Engineer: The target is a bacterial ArsR family DNA-binding transcriptional regulator: MSLTHVFKALGDDTRRQILKLLRARDLTAGEIAAHFAVSWPTISHHLNVLKQAQLVQDYRRGQNIYYTLNTTVFQEVVAWAMDFAAGAVNVERPATGNGEKGSERSERPWQRTPQVKPTTFPGEV

The starting nanobody is: QLQLVESGGGLVQAGGSMRLSCAASRNLEDVIMGWHRQAPGKQRELVAKIFSEGSYYADSVKGRFTISRDNTKNTVYLQMNSLKVEDTAVYYCAAESREDGPIYWGQGTQVTVSS

Predicted starting complex, target first:
């Protein structure tokens, strides 16, 4: 993942709106293009930029190519941003929330977003 | 090859209604269909488009215009209600049949809204 590519891709309003559409379901380039004032080839260019940033992936289903969000990249961007913000606020937190060694996060683990380097939220201050 | 023929334009008083039709030479199921307009001295602008279950409307016509299609007749419609003088333009039907293909255009139909 390249943060430079990700931030450049997110800097365009149309690409951000495409990502919002894809939150609801996977879509083909034509289905996406129907929602915007720009042409189908222009949407395809935007989708290539999003693919290059790894923010979306495509796959074939039948005769069509569908685009889907790559939420892992979003999680990495959030982790980077929180690490930067935590580094800027150098506040030591009390030592807690890290004693659950061997705890299999039961069945909420897919939601456990702080796979940021665990040190970023060290202090529950 | 995709040929488009618009019809239904003419003169209408402000506040009135009009329906434009666009007949296509082939099936439209995989085609993004749209209406554009060009007012005197202005650049051509997108008015509405439709594909699959999605549609788009320009802010200037939202709530007043409705795009629809009848695939059994290979025809797309633009229902225009609450017409304003600024809606006066030549209206063009447009089709995008392939991701990397050209835009196909009709010849245009004049809509004139008088006060």
């Amino acid at each position: 993942m390249s943060l430079t590519h990700v931030f450049k891709a997110l800097g365009d309003d149309t690409r951000r709106q495409i990502l919002k559409l894809l939150r609801a379901r996977d879509l083909t380039a034509g289905e996406i293009a129907a929602h915007f004032a720009v042409s189908w080839p222009t949407i395809s260019h935007h989708l290539n930029v999003l693919k290059q940033a790894q923010l979306v992936q495509d796959y074939r289903r039948g005769q069509n190519i569908y685009y889907t969000l790559n939420t892992t990249v979003f999680q990495e961007v959030v982790a980077w941003a929180m690490d930067f913000a935590a580094g800027a606020v150098n506040v030591e937190r009390p030592a807690t929330g890290n004693g659950e060694k061997g705890s299999e996060r039961s069945e909420r683990p897919w939601q456990r977003t702080p796979q940021v380097k665990p040190t970023t939220f060290p202090g529950e201050v | 090859q995709l040929q488009l023929v618009e019809s239904g334009g003419g003169l209408v008083q402000a506040g009135g209604s009009m329906r434009l039709s666009c007949a296509a030479s082939r099936n439209l199921e995989d085609v993004i269909m749209g209406w554009h307009r060009q007012a005197p001295g202005k650049q051509r602008e997108l008015v509405a488009k439709i594909f699959s279950e999605g549609s788009y409307y320009a802010d200037s016509v939202k709530g007043r215009f409705t795009i629809s299609r009848d695939n059994t007749k290979n025809t797309v419609y633009l229902q225009m209600n609450s017409l304003k003088v600024e809606d006066t333009a030549v209206y063009y039907c447009a089709a995008e049949s392939r991701e990397d293909g050209p835009i196909y255009w009709g010849q245009g139909t004049q809509v004139t809204v008088s006060s």

How does it sit?

Analyst: All structures and binding changes here are computed, and none is confirmed by measurement. Numbering is sequential along each chain, not an antibody scheme.

The binder covers a target helix, the following loop and the start of the next helix. Its CDR2 Lys49 hydrogen-bonds to the backbone of target Ala33, Phe36 and Val38, flanked by binder Phe51 and Tyr56. Framework Leu46 rests on target Ala37, while CDR1 Ile32 and CDR3 Glu96 and Glu99 meet target Trp40.

Engineer: What do the binder swaps Ile32→Leu + Gly54→Ile do?

Analyst: Ile32 touches target Gly30, Ala33 and Trp40; CDR2 Gly54 grazes target Ala34 and His35. The modelled interface improves, and this design becomes the parent, the base for further swaps. Leu32 meets target Ala34 and Trp40, and Ile54 covers target Glu31, Ala34 and His35, though binder Tyr56 loses His35. Filling the space beside glycine plausibly helps, but neither swap is isolated.

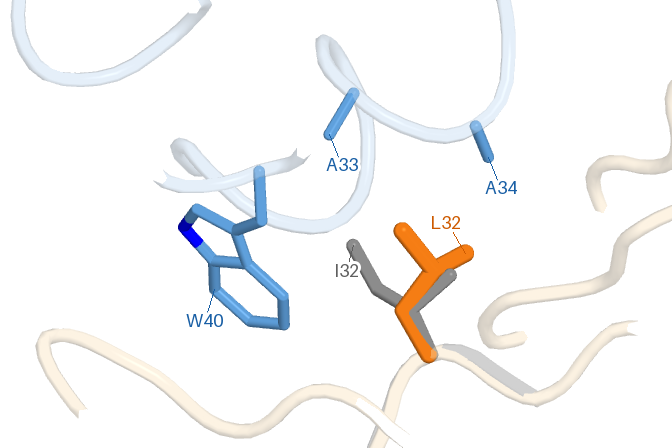
Ile32→Leu near target Ala33, Ala34 and Trp40, with the old binder laid onto the new pose, old side chain gray, new orange and target blue. Here and below, any dashes link polar atoms that lie close in one sampled model; a bond that most other predictions lack is treated as absent in the text.

Engineer: And Lys49→Arg?

Analyst: Besides its backbone bonds, Lys49 leans on target Ala34. Predicted affinity decreases, so the parent stays. Arginine keeps the bonds but loses Ala34; its broad tip may fit this helix end less neatly.

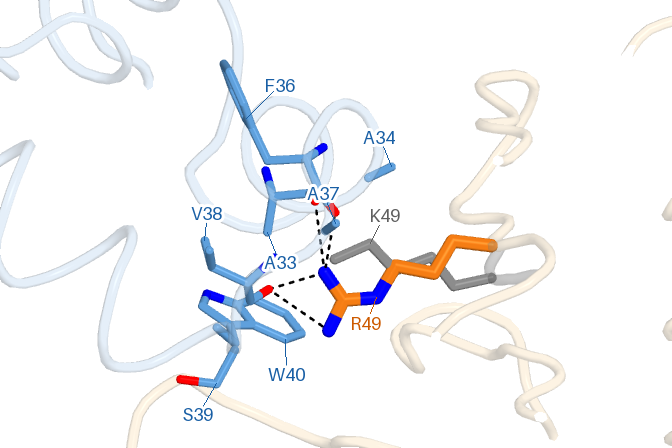
Lys49→Arg beside target Ala33, Ala34, Phe36 and Val38.

Engineer: What about Ile54→Val + Asp100→Val?

Analyst: Ile54 covers target Glu31, Ala34 and His35; CDR3 Asp100 has no stable contact. The design comes out behind in the prediction. Val54 keeps the same partners and Val100 gains none, so the contacts don't explain it.

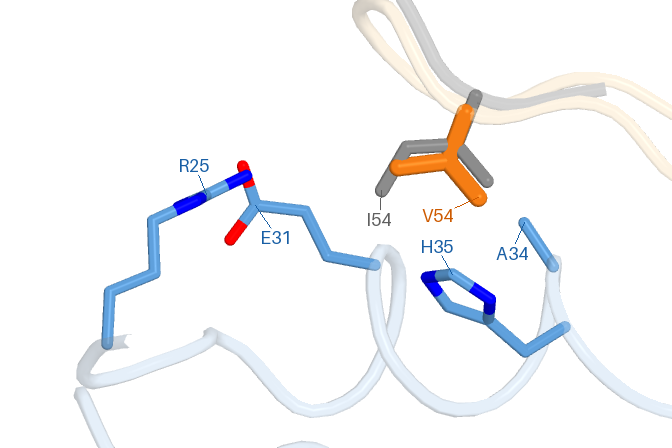
Ile54→Val beside target Glu31, Ala34 and His35.

Engineer: Tyr56→Val + Arg98→Asp?

Analyst: Tyr56 rests on target Ala37, and CDR3 Arg98 brushes target Trp40. Predicted binding is greatly reduced. No reliable pose emerges, and either the lost ring or the reversed charge could be responsible.

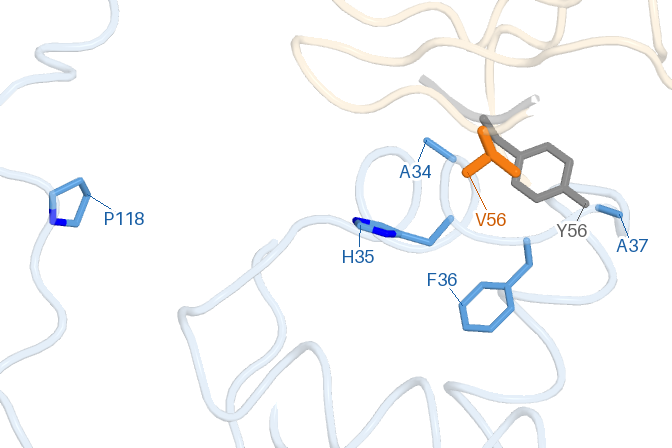
Tyr56→Val near target His35, Phe36 and Ala37.

Engineer: How does Ser52→Tyr + Ile103→Glu fare?

Analyst: CDR2 Ser52 hardly reaches target Glu31, and CDR3 Ile103 has no lasting contact. Predicted affinity increases, making this the parent. Neither new residue holds the target steadily, but binder Glu53 gains a salt bridge to target Arg25, and binder Tyr56 regains target His35. Binder Phe51 and Glu96 stop packing against target Trp40. The benefit may be indirect and can't be assigned to either swap.

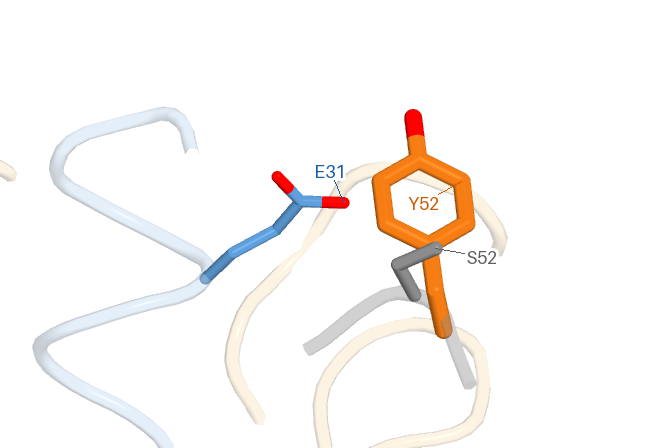
Ser52→Tyr near target Glu31.

Engineer: Tyr56→Ile + Pro102→Val?

Analyst: Tyr56 now spans target His35, Phe36 and Ala37; CDR3 Pro102 skims target Ser39. The modelled interface deteriorates sharply, leaving no dependable pose. A branched chain may substitute poorly for the flat ring, and losing proline may loosen CDR3.

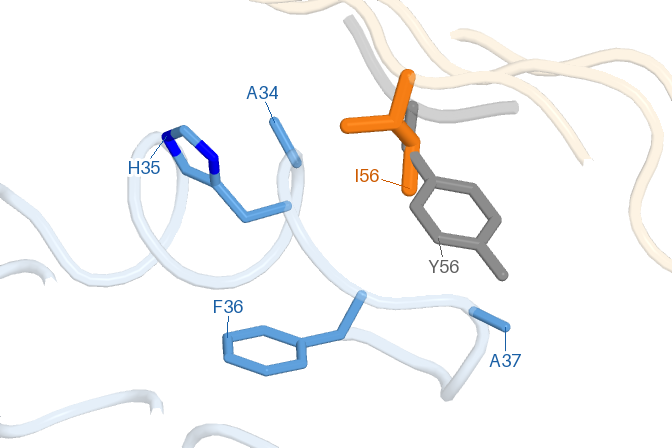
Tyr56→Ile near target His35, Phe36 and Ala37.

Engineer: What does Glu96→Ile do?

Analyst: Glu96 hydrogen-bonds to the backbone of target Trp40. This is expected to be a much weaker binder, and it can't be placed with confidence. Isoleucine's side chain cannot accept that bond, which likely anchors CDR3.

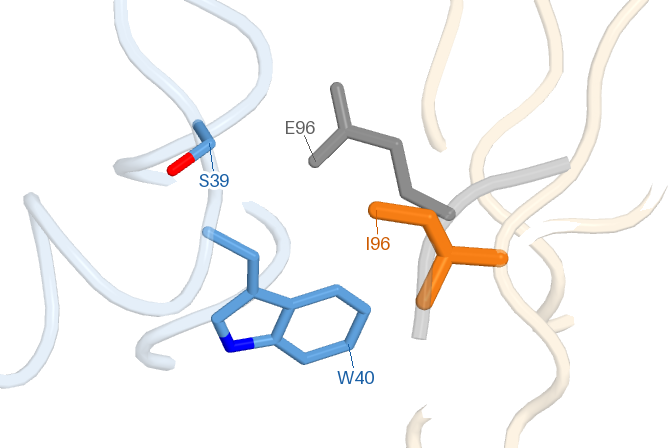
Glu96→Ile laid onto the parent's pose, by target Ser39 and Trp40.

Engineer: Phe51→Glu + Tyr56→Val?

Analyst: Phe51 lies against target Gly30 and Glu31, and Tyr56 against target His35 through Ala37. The pair comes out far behind in the prediction, with no trustworthy pose. Glu51 might repel target Glu31, but its effect can't be separated from losing the tyrosine.

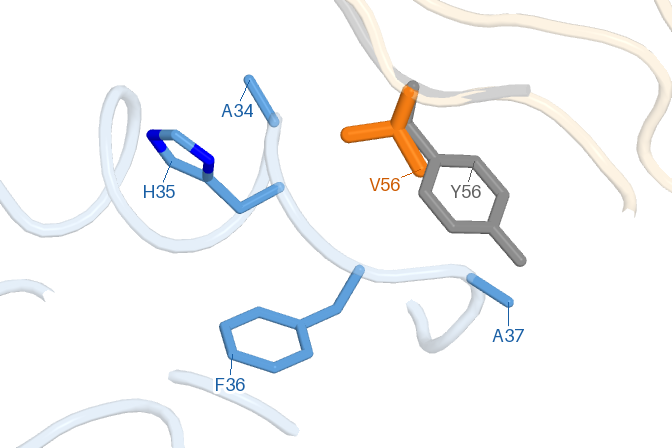
Tyr56→Val laid onto the parent's pose, by target His35, Phe36 and Ala37.

Engineer: And Tyr56→Val alone?

Analyst: The ring covers those same three target residues. Predicted affinity decreases steeply, and the placement is again uncertain. This swap is enough by itself, probably because valine is too short to span that surface.

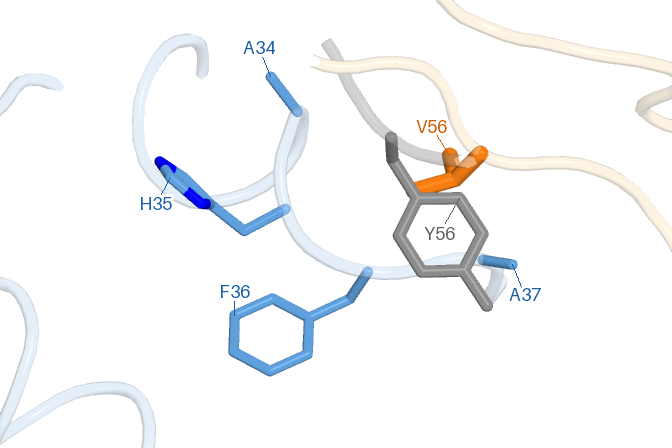
Tyr56→Val beside target Ala34 through Ala37.

Engineer: What about Arg98→Gly?

Analyst: In this parent, Arg98 lies against target Trp40. Predicted binding is strongly reduced. Glycine scarcely reaches the indole, and binder Leu32 loses target Ala34, although binder Phe51 picks up Trp40. Arginine's long, cationic side chain likely suits that aromatic face.

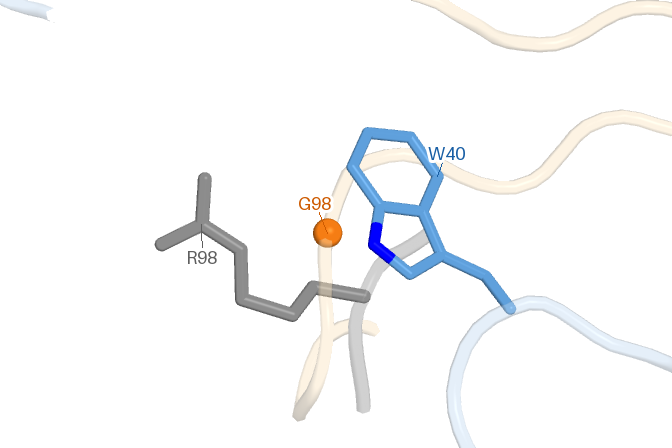
Arg98→Gly beside target Trp40.

Engineer: Lys49→Arg + Asp100→Thr?

Analyst: Lys49 bonds to the target backbone and touches Ala34 there; Asp100 grazes target Pro41. The modelled interface deteriorates markedly. Arg49 again keeps the bonds without Ala34, and Thr100 still only grazes Pro41. Binder Leu32 loses target Ala33, while binder Glu96 adds packing on target Trp40. Arginine's fit is a likely contributor, given its result alone.

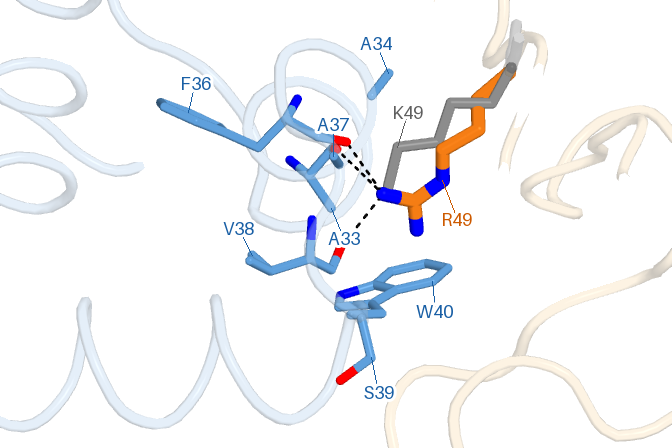
Lys49→Arg among target Ala33, Ala34, Phe36 and Val38.

Engineer: How about Phe51→Tyr + Tyr56→Thr?

Analyst: Phe51 contacts target Gly30 and Glu31; Tyr56 contacts target His35 through Ala37. A far weaker binder is expected. Tyr51 keeps both partners. Thr56 hydrogen-bonds to the backbone of target Ala34 and touches His35 but gives up Phe36 and Ala37, suggesting that a bond doesn't replace the ring's coverage.

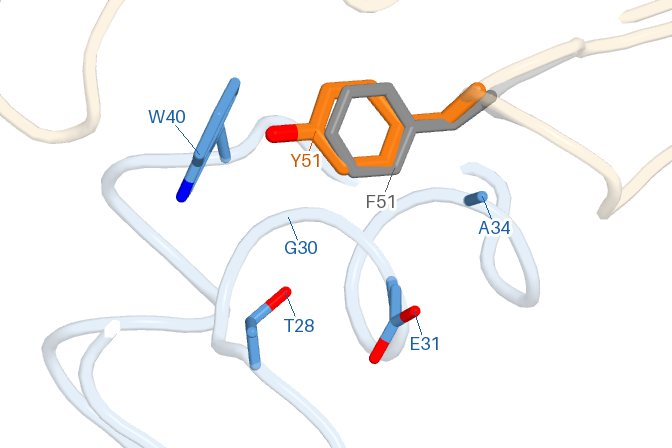
Phe51→Tyr near target Gly30 and Glu31.

Engineer: Ile54→Leu + Asp100→Trp?

Analyst: Ile54 sits on target Glu31, Ala34 and His35, with Asp100 just reaching target Pro41. Predicted affinity decreases greatly. Leu54 retains its partners, Trp100 finds no steady one, and binder Glu53 loses its bridge to target Arg25. Altered branching or tryptophan's bulk could be the cause.

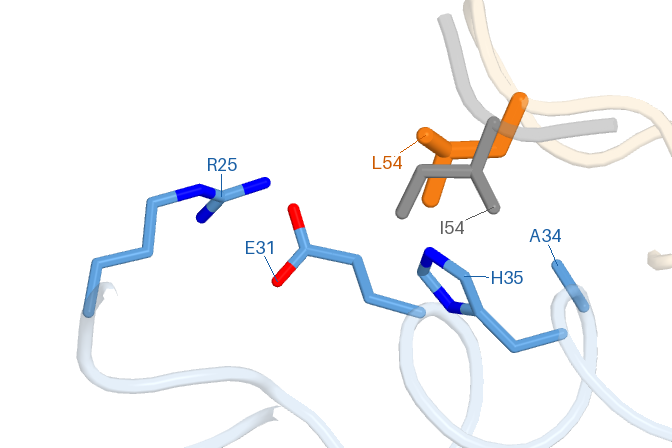
Ile54→Leu near target Arg25, Glu31, Ala34 and His35.

Engineer: Arg98→Gly + Asp100→Tyr?

Analyst: Arg98 rests on target Trp40, and Asp100 brushes target Pro41. In the prediction, this comes out far behind. Gly98 nearly loses Trp40, Tyr100 holds nothing steadily, and binder Leu32 leaves target Ala34. Binder Phe51 and Glu96 gain packing on Trp40, and binder Glu99 bonds to target Ser44, apparently without making up for the arginine.

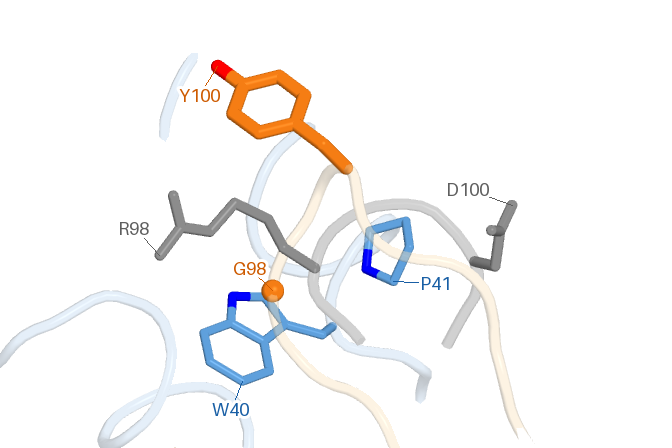
Arg98→Gly + Asp100→Tyr near target Trp40 and Pro41.

Engineer: What does Tyr56→Val + Arg98→Asp do on this parent?

Analyst: Here Tyr56 covers target His35 through Ala37, and Arg98 meets target Trp40. Predicted binding is severely reduced, with no credible pose. That fits the removal of two separate supports, though the valine swap suffices alone.

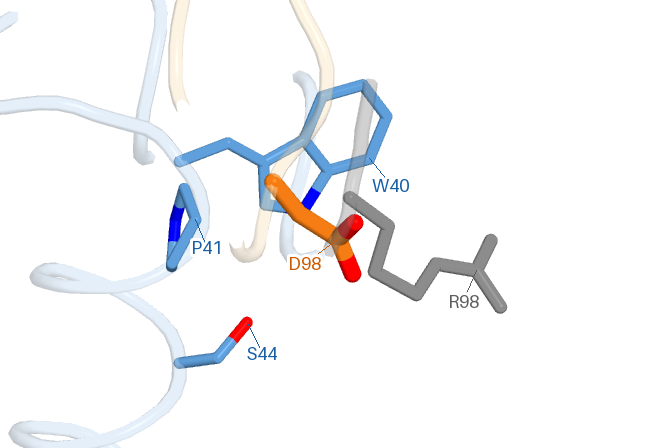
Arg98→Asp laid onto the parent's pose, by target Trp40, Pro41 and Ser44.

Engineer: And Phe51→Leu?

Analyst: Phe51 sits over target Gly30 and Glu31. The design comes out ahead in the prediction and becomes the parent. Leu51 keeps both contacts, and neighbouring binder Tyr52 now settles against Glu31. A smaller hydrophobic side chain may let CDR2 fit the helix more closely.

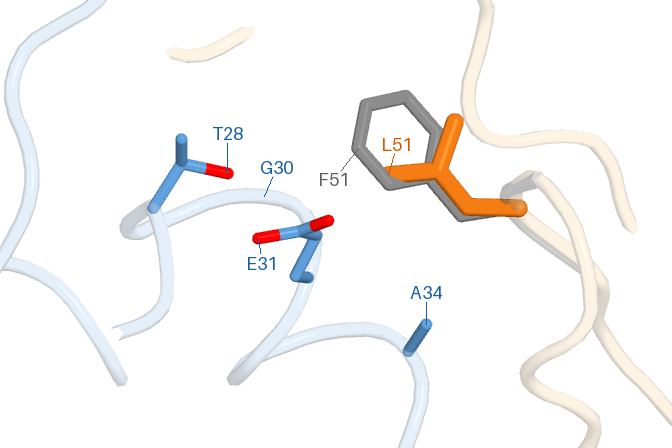
Phe51→Leu near target Gly30 and Glu31.

Engineer: Ile54→Ala + Arg98→Met?

Analyst: Ile54 touches target Glu31, Ala34 and His35, and Arg98 touches target Trp40. The modelled interface deteriorates greatly. Ala54 keeps only His35, and binder Glu53 loses target Arg25, though binder Tyr56 gains a backbone-to-backbone bond with target Ala34. Met98 still meets Trp40, so lost bulk at 54, lost charge at 98 or both may matter.

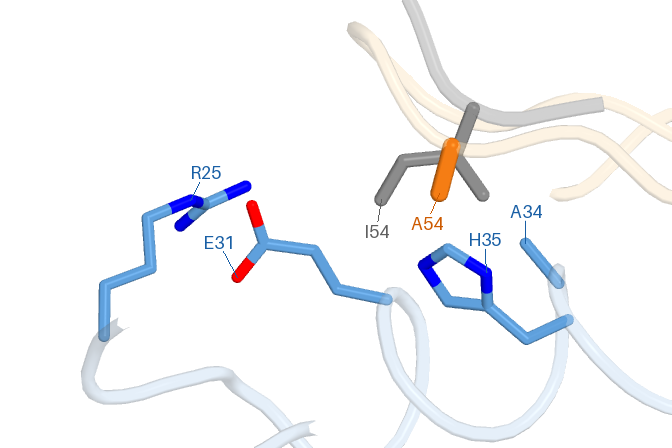
Ile54→Ala near target Arg25, Glu31, Ala34 and His35.

Engineer: What about Arg98→Asn?

Analyst: Arg98 lies along target Trp40. The variant is expected to be a much weaker binder. Asn98 hardly reaches the ring, even as binder Glu96 and Glu99 move onto it and Glu99 bonds to target Ser44. Asparagine probably lacks the reach or charge that suits this spot.

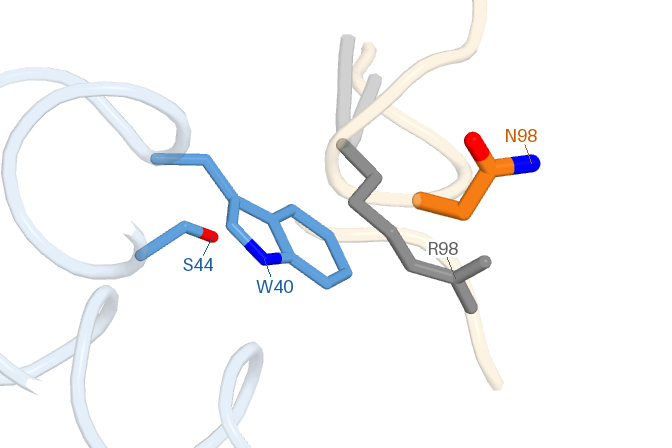
Arg98→Asn near target Trp40 and Ser44.

Engineer: Which design is best overall?

Analyst: The one carrying Ile32→Leu + Phe51→Leu + Ser52→Tyr + Gly54→Ile + Ile103→Glu. Its predicted binding is greatly improved over the start, and its interface is confidently modelled. Its sequence is: QLQLVESGGGLVQAGGSMRLSCAASRNLEDVLMGWHRQAPGKQRELVAKILYEISYYADSVKGRFTISRDNTKNTVYLQMNSLKVEDTAVYYCAAESREDGPEYWGQGTQVTVSS

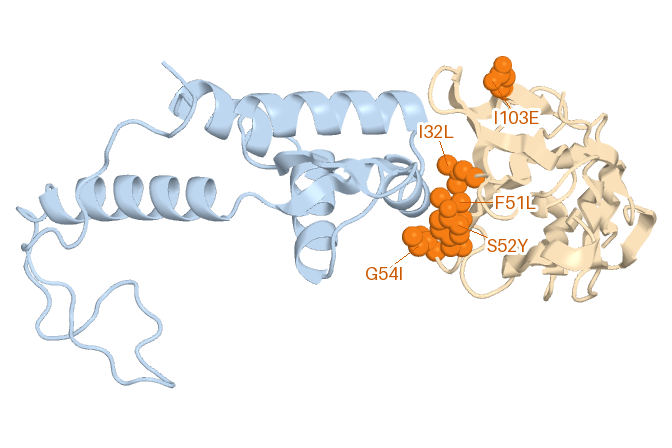
The final complex, target pale blue and binder pale orange, with side chains that differ from the start as orange spheres.

Engineer: What does this target want from a binder?

Analyst: The predictions favor two polar anchors on the target backbone: binder Lys49 at Ala33, Phe36 and Val38, and binder Glu96 at Trp40. They also favor the broad ring of binder Tyr56 across target His35 through Ala37, and the long, positive binder Arg98 against target Trp40.

Around these, the preferred binder has aliphatic packing from Leu32, Leu46, Leu51 and Ile54, with Tyr52 on target Glu31 and Glu53 paired with target Arg25. Of the retained swaps, only leucine at 51 shows its predicted benefit alone.

The predictions argue against arginine at binder position 49, smaller nonaromatic residues at 56, isoleucine at 96 and short residues at 98. Designs replacing Ile54 or Asp100 also fall behind, though always with a second swap. Extra contacts elsewhere do not appear to repay the loss of a central one.